The target is a type II toxin-antitoxin system RelE/ParE family toxin from Leptospira: ITRPYADLLIDGIHELRIKLSGSQIRILYFFCYKDYIILTNQFVKNTDKVPNSEINKAIKRRESFLQKYTEKILKELNL

The starting binder is a 117-residue nanobody: QVQLQESGGGLVQPGGSLRLSCAASGFTIRNNNLRWYRQAPGEEREFVAFISSSGRITNYADSVKGRFTISRDNGKNTLYLQMNSLKPEDTAVYFCVAEDYRGNPSWGQGTQVTVSS

Folding the sequences together gives this model.
């Protein structure tokens, strides 16, 4: 069993790799409001480099998320 | 000290243009995602525009899309907002925000934009 792997990619997007049942799941995420970690997308690819399309998707999802959810709203949802 | 200072605001007629600047000191904006927000009296701050640290992605609020352009000049350590075809509803205090890779924001003090006949 491989330990989780996390690293900064670009533009504030980070990658987490989790090996589960023989498959490697790659998850992109970002930080916001000091204490929140928000997962944007997951994918399974056997290349080491994260595709630019996945990074761009994560960036766009982050911006959409931040426009909808203020810190106050997230606290009200008990997250 | 990390500081952001907006400038370029003022009074302009409907249909006019302004270019806002946001000068950073105490850090380099090269590693920051940058945003503009605005706030009208009695309203909550609203998102206006975004440019990523690499510059590869920009995004705009629907209300300003096609009229406003965000840009960055890392060499001058400055963020810009070109505002064209201004409308009375664009009247607000405009704030710049720099965000590091951990999501920590630094806010500017704001510059007033007034669009009036």
């Amino acid at each position: 069993i491989t330990r989780p792997y996390a690293d900064l990619l670009i533009d504030g997007i980070h990658e987490l790799r989790i090996k589960l049942s023989g498959s490697q799941i790659r998850i992109l995420y970002f930080f916001c409001y000091k204490d929140y970690i928000i997962l944007t997308n997951q994918f399974v690819k056997n290349t080491d480099k994260v595709p630019n399309s996945e990074i761009n998707k994560a960036i766009k999802r982050r911006e959409s998320f931040l426009q909808k959810y203020t810190e106050k709203i997230l606290k009200e949802l008990n997250l | 000290q990390v500081q952001l200072q907006e400038s370029g605001g003022g009074l302009v007629q409907p249909g006019g243009s302004l270019r806002l600047s946001c000068a950073a000191s105490g850090f380099t904006i090269r590693n920051n995602n940058l945003r503009w927000y605005r706030q009208a009296p009695g309203e909550e701050r609203e998102f206006v525009a975004f440019i990523s640290s690499s510059g590869r992605i920009t995004n705009y609020a629907d209300s300003v899309k096609g009229r406003f352009t965000i840009s960055r000049d890392n060499g001058k350590n400055t963020l810009y907002l070109q505002m064209n075809s201004l409308k009375p509803e664009d009247t607000a205090v405009y704030f710049c925000v720099a965000e590091d890779y951990r999501g920590n924001p630094s806010w500017g003090q704001g510059t007033q934009v007034t669009v009036s006949s």

The site spans target strands bearing Leu8, Ile10, His14 and Phe31, a loop containing Asp11, and a helical stretch from Asn56 to Gln67. Initially, binder Asn33 and Ser52 to Ser54 hydrogen-bond to Asp11, while Arg35, Phe47, Phe50 and Ile57 face the helix, and Tyr101 and Arg102 meet the strands. Numbering is sequential along each chain. All structures and binding outcomes here are computed rather than measured.

Round 1 combines F50Y, S52K, S54H and Y101H. Under these replacements, predicted affinity for the target goes down. In the parent, the best design so far, both CDR2 serines hydrogen-bond to target Asp11, and larger side chains may not fit there. The variant has no reliable pose, so no single replacement can be blamed.

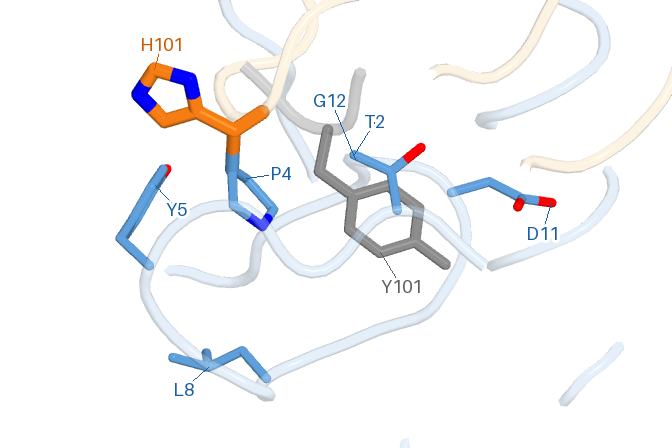
Y101H near target Leu8 and Asp11, with the old side chain gray, the new one orange and target residues blue. Each close-up shows one of several predicted models, with close polar atoms joined by dashes; a bond that most other predictions lack is treated as absent in the text.

Round 2 pairs S53Y with N59P. Should the binder carry both, its affinity is expected to fall. Tyrosine removes the Ser53 hydroxyl that bonds to target Asp11, while proline may strain the backbone where Asn59 only grazes the target helix. The variant's placement is too uncertain to confirm either explanation.

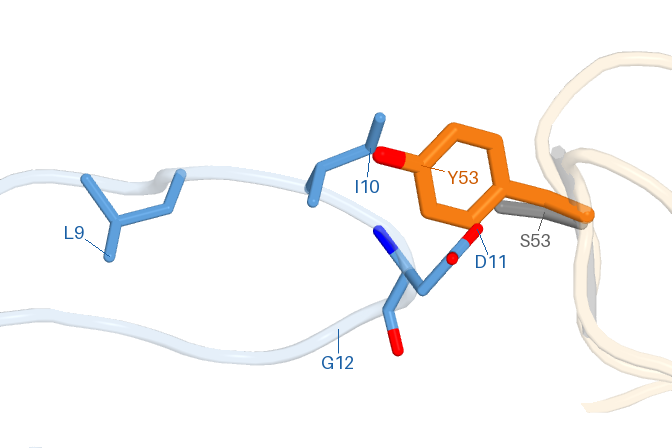
S53Y laid onto the parent's pose, beside target Ile10 and Asp11.

Round 3 makes Y101F and G103N in CDR3. For this pair, the predicted binding verdict is unfavorable. Binder Tyr101 rests against target Leu8, and Gly103 brushes target Phe31 and Tyr33. Losing the hydroxyl or glycine's flexibility could matter, but no dependable complex emerges.

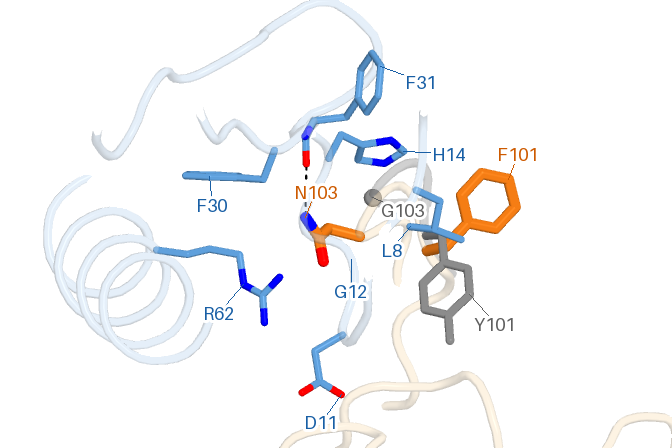
Y101F and G103N near target Leu8, His14 and Phe31.

Round 4 introduces R35K, S53Y, S54Y and R102V. Put simply, the binder is predicted to stick less tightly. Serines that bond to target Asp11 become bulky rings, and valine may not reach target Phe31 as Arg102 does. Without a trustworthy pose, their separate effects are unknown.

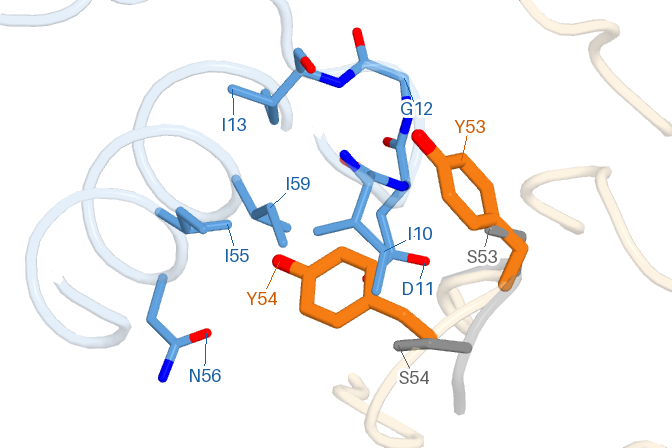
S53Y and S54Y laid onto the parent's pose, near target Ile10, Asp11 and Ile59.

Round 5 brings F50N, S52K, S54R and G103N. Under this set, computed affinity drops. The binder gives up the ring that lies against target Ile59 and Glu63, and cannot be placed reliably. Long cationic side chains may also be poor substitutes for serines beside target Asp11, despite its negative charge.

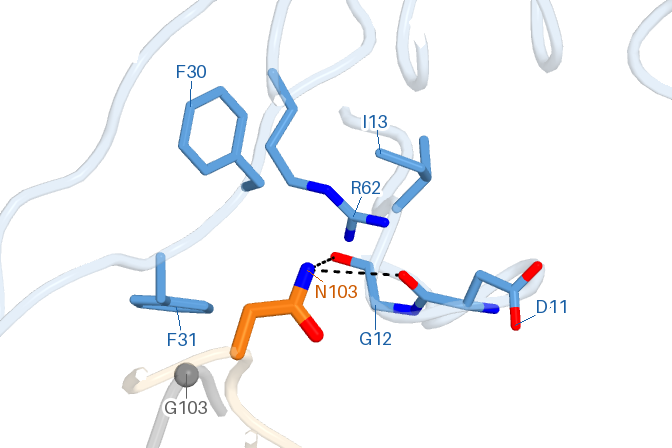
G103N with target Phe30, Phe31 and Arg62.

Round 6 pairs F50Y with S52T. Should the binder carry these, its affinity is predicted to hold about steady. Binder Tyr50 keeps contact with target Glu63 but not Ile59, and Thr52 touches target Asp11 without the former hydrogen bond. That bond appears dispensable here, but the parent stays unchanged.

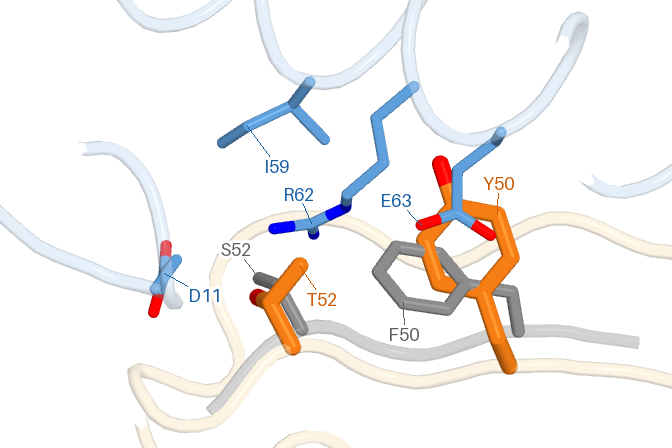
F50Y and S52T beside target Asp11, Ile59 and Glu63.

Round 7 tests E99Y alone, and the modelled binding verdict is unfavorable. Binder Glu99 in CDR3 has no persistent target contact, and the variant lacks a reliable pose, so contacts do not explain the loss. The starting design remains the parent.

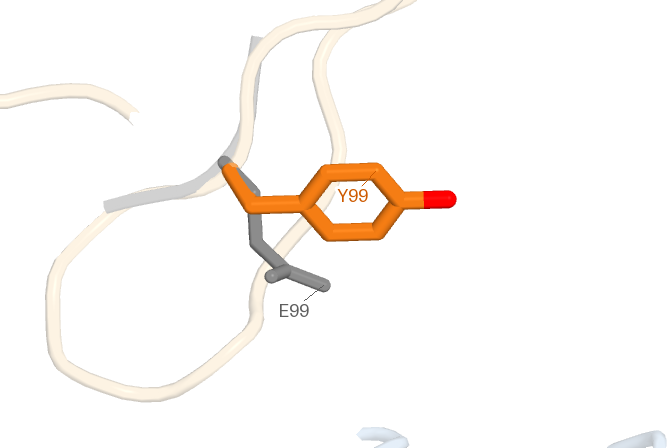
E99Y, with no target residue close enough to be drawn.

Round 8 combines N33T, E99Y, Y101A and R102Y. In short, the binder is predicted to stick more tightly, and all four replacements pass into the new parent. In CDR1, Thr33 hydrogen-bonds to target Asp11, whose backbone Asn33 had engaged. Ala101 preserves both the packing against target Leu8 and the backbone bond to His14, so neither requires a ring. Tyr102 lies against target His14 as well as Phe31, plausibly suiting this aromatic patch better than arginine.

Elsewhere, binder Glu44 gains a salt bridge to target Lys72, while Ser52 loses its hold on Asp11 and Ser54 its backbone bond there. Tyr99, unfavorable alone, makes no lasting contact. The gain can be credited only to the group.

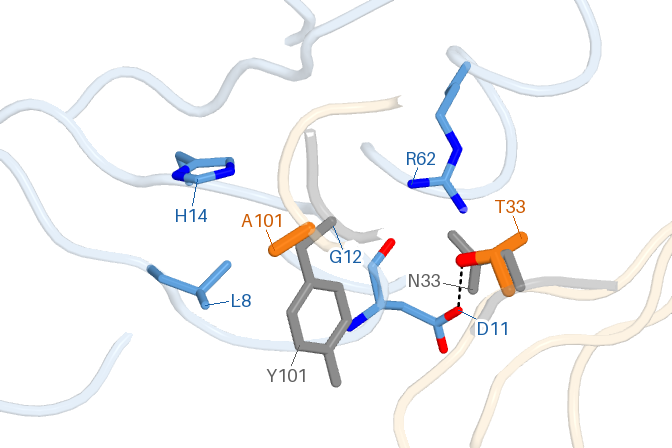
Y101A and N33T near target Leu8, Asp11 and His14.

Round 9 makes R35K in CDR1. Under this replacement, predicted affinity goes up, and the variant becomes the parent. Binder Arg35 pairs with target Glu63 but sits close to the like charge of target Arg62. Lysine keeps the salt bridge without that close approach, which probably eases repulsion. Binder Asn31 also gains packing against target Ile10, and the backbones of Asn31 and Thr33 bond to Asp11, although the Glu44 salt bridge disappears.

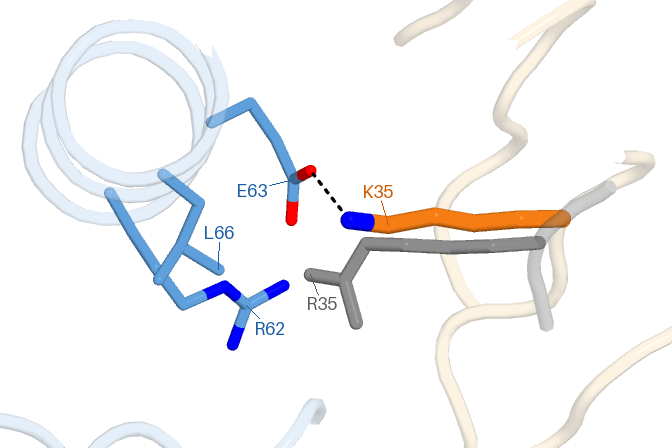
R35K beside target Arg62, Glu63 and Leu66.

Round 10 introduces T33N, K35R, R56K and A101Y. Should the binder carry them, its affinity is expected to fall sharply. Three restore starting residues, removing Thr33, which now bonds to target Asp11 and Arg62, and possibly reviving the repulsion at position 35. Binder Arg56 has no consistent contact to lose. The new arrangement is unresolved.

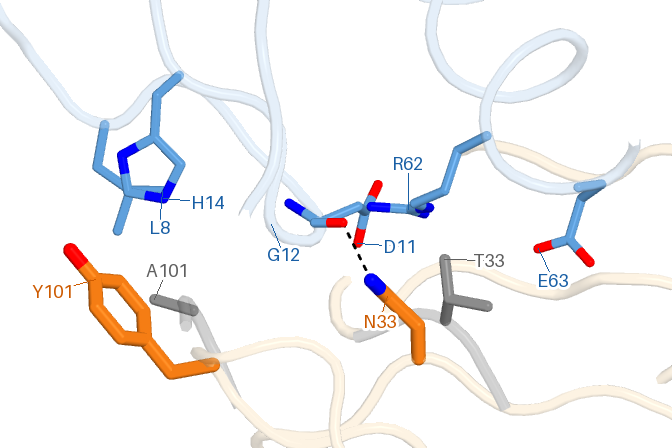
A101Y and T33N near target Leu8, Asp11, His14 and Arg62.

Round 11 applies N32Y, F50N, S52Y and I57S. Here the predicted verdict is strongly unfavorable. Binder Phe50 and Ile57 together cover the target helix around Ile59, and small polar replacements probably forfeit that packing. The new tyrosines may also crowd target Asp11, though no credible pose shows this.

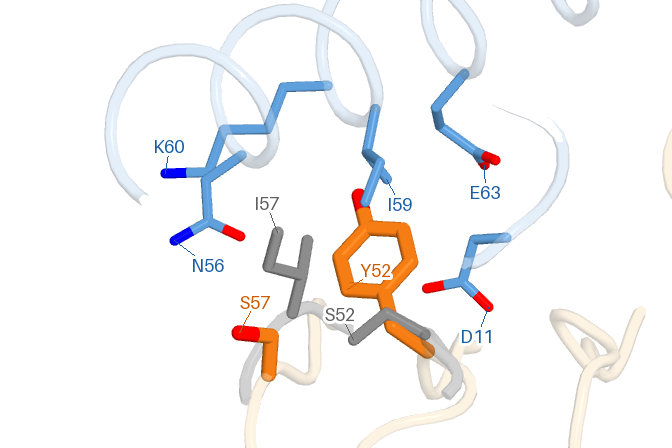
S52Y and I57S near target Asp11, Asn56, Ile59 and Lys60.

Round 12 combines K35L, F50I, Y102V and G103Y. Put simply, the modelled binder sticks far less tightly. Leucine cannot form the salt bridge to target Glu63, and the binder loses rings facing both the helix and the His14 and Phe31 patch. Any of these losses could contribute, as could bulk at position 103, since the variant cannot be positioned with confidence.

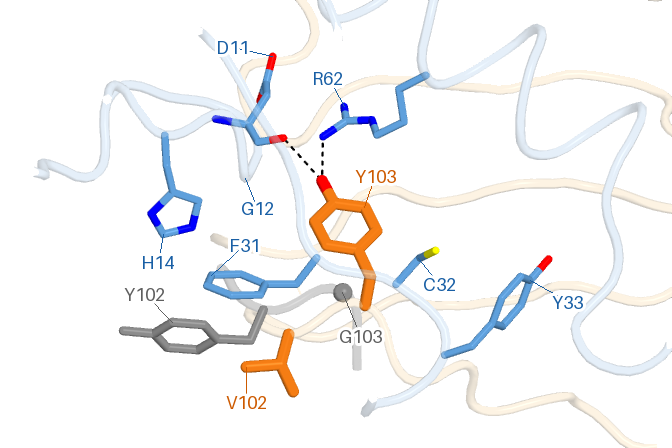
G103Y and Y102V near target His14, Phe31 and Tyr33.

Round 13 isolates F50Y. Under this replacement, predicted affinity goes down steeply. Binder Phe50 rests on target Ile59 and Glu63, where an added hydroxyl may be hard to accommodate, and the variant has no dependable pose. The same replacement is tolerated alongside S52T in round 6, so its cost apparently depends on the surrounding binder residues.

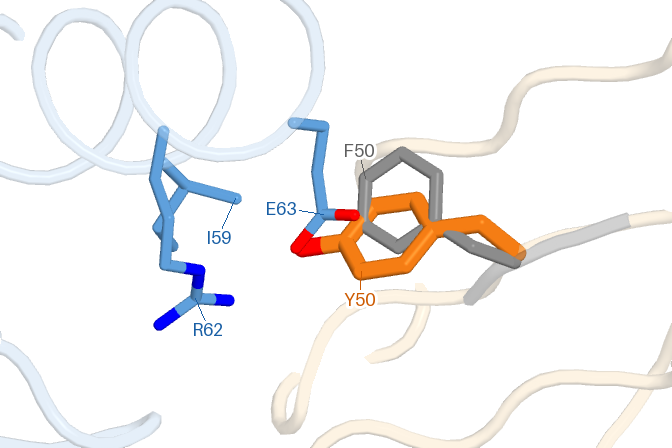
F50Y laid onto the parent's pose, beside target Ile59, Arg62 and Glu63.

Round 14 pairs N31R with S52A. With both in place, affinity is expected to rise, and they are carried forward. Binder Arg31 retains the contacts with target Ile10 and Asp11 and adds a hydrogen bond to the Leu9 backbone, plausibly through its longer reach. Ser52 only skims the target in the parent, whereas nonpolar Ala52 settles against Ile59, which binder Phe50 no longer touches. Either replacement, or both, may supply the gain.

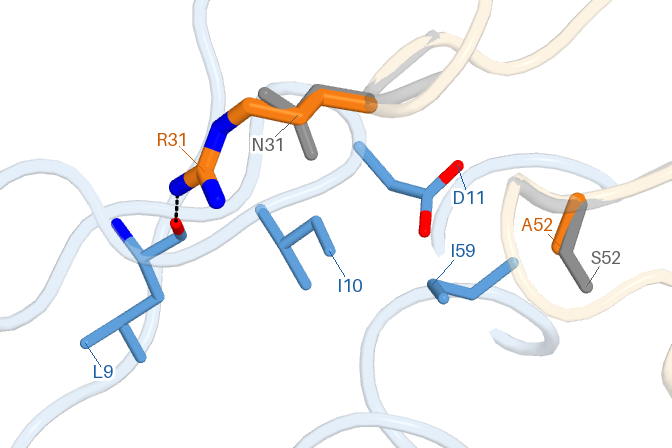
N31R and S52A near target Leu9, Ile10, Asp11 and Ile59.

Round 15 makes T33E and Y102K. For these, the computed binding verdict is strongly unfavorable. Binder Glu33 forms a salt bridge with target Arg62 but lies near the acidic Asp11 and Glu63, a mixed environment that probably suits neutral threonine better. Lys102 loses the packing against target His14 and Phe31, and binder Arg31 releases Leu9, Ile10 and Asp11. Added helix contacts from binder Phe50 and Asn59 do not compensate.

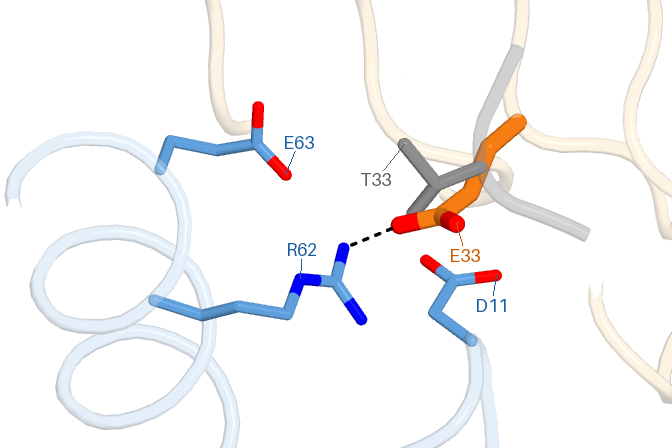
T33E among target Asp11, Arg62 and Glu63.

Round 16 tests A101R. Put simply, the binder is predicted to stick about as before, and the parent is retained. Arginine keeps alanine's contact with target Leu8 and its backbone bond to His14, although binder Tyr102 loses contact with His14. Position 101 therefore seems not to require a small side chain.

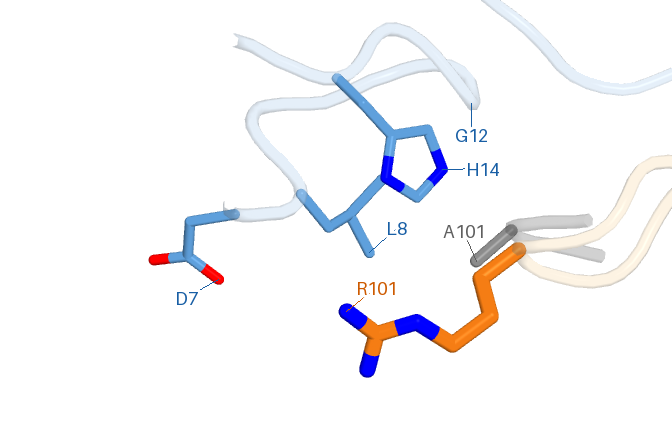
A101R beside target Leu8 and His14.

The best design overall carries N31R, N33T, R35K, S52A, E99Y, Y101A and R102Y. It is predicted to bind far better than the start, with moderate confidence in its modelled interface. Its sequence is: QVQLQESGGGLVQPGGSLRLSCAASGFTIRRNTLKWYRQAPGEEREFVAFIASSGRITNYADSVKGRFTISRDNGKNTLYLQMNSLKPEDTAVYFCVAYDAYGNPSWGQGTQVTVSS

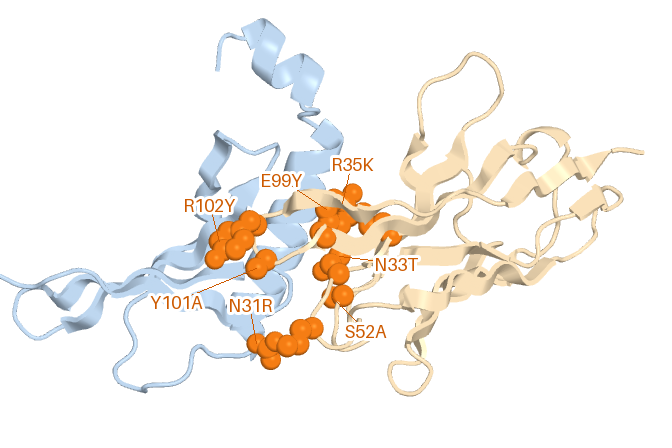
The final complex, with the target pale blue, the binder pale orange and side chains that differ from the start as orange spheres.

The predictions favor a binder that surrounds target Asp11 with backbone bonds and small neutral hydroxyls, as Thr33 and Ser53 provide, while Arg31 reaches the neighboring strand. Along the target helix, they favor binder Lys35 opposite Glu63 and nonpolar packing from Phe47, Phe50, Ala52 and Ile57. In CDR3, they favor an aromatic residue at position 102 against target His14 and Phe31, with alanine or arginine at 101 preserving the backbone bond. They argue against replacing Phe50 and, on evidence from combined replacements only, against an acid at binder position 33 or bulky side chains at 52 to 54.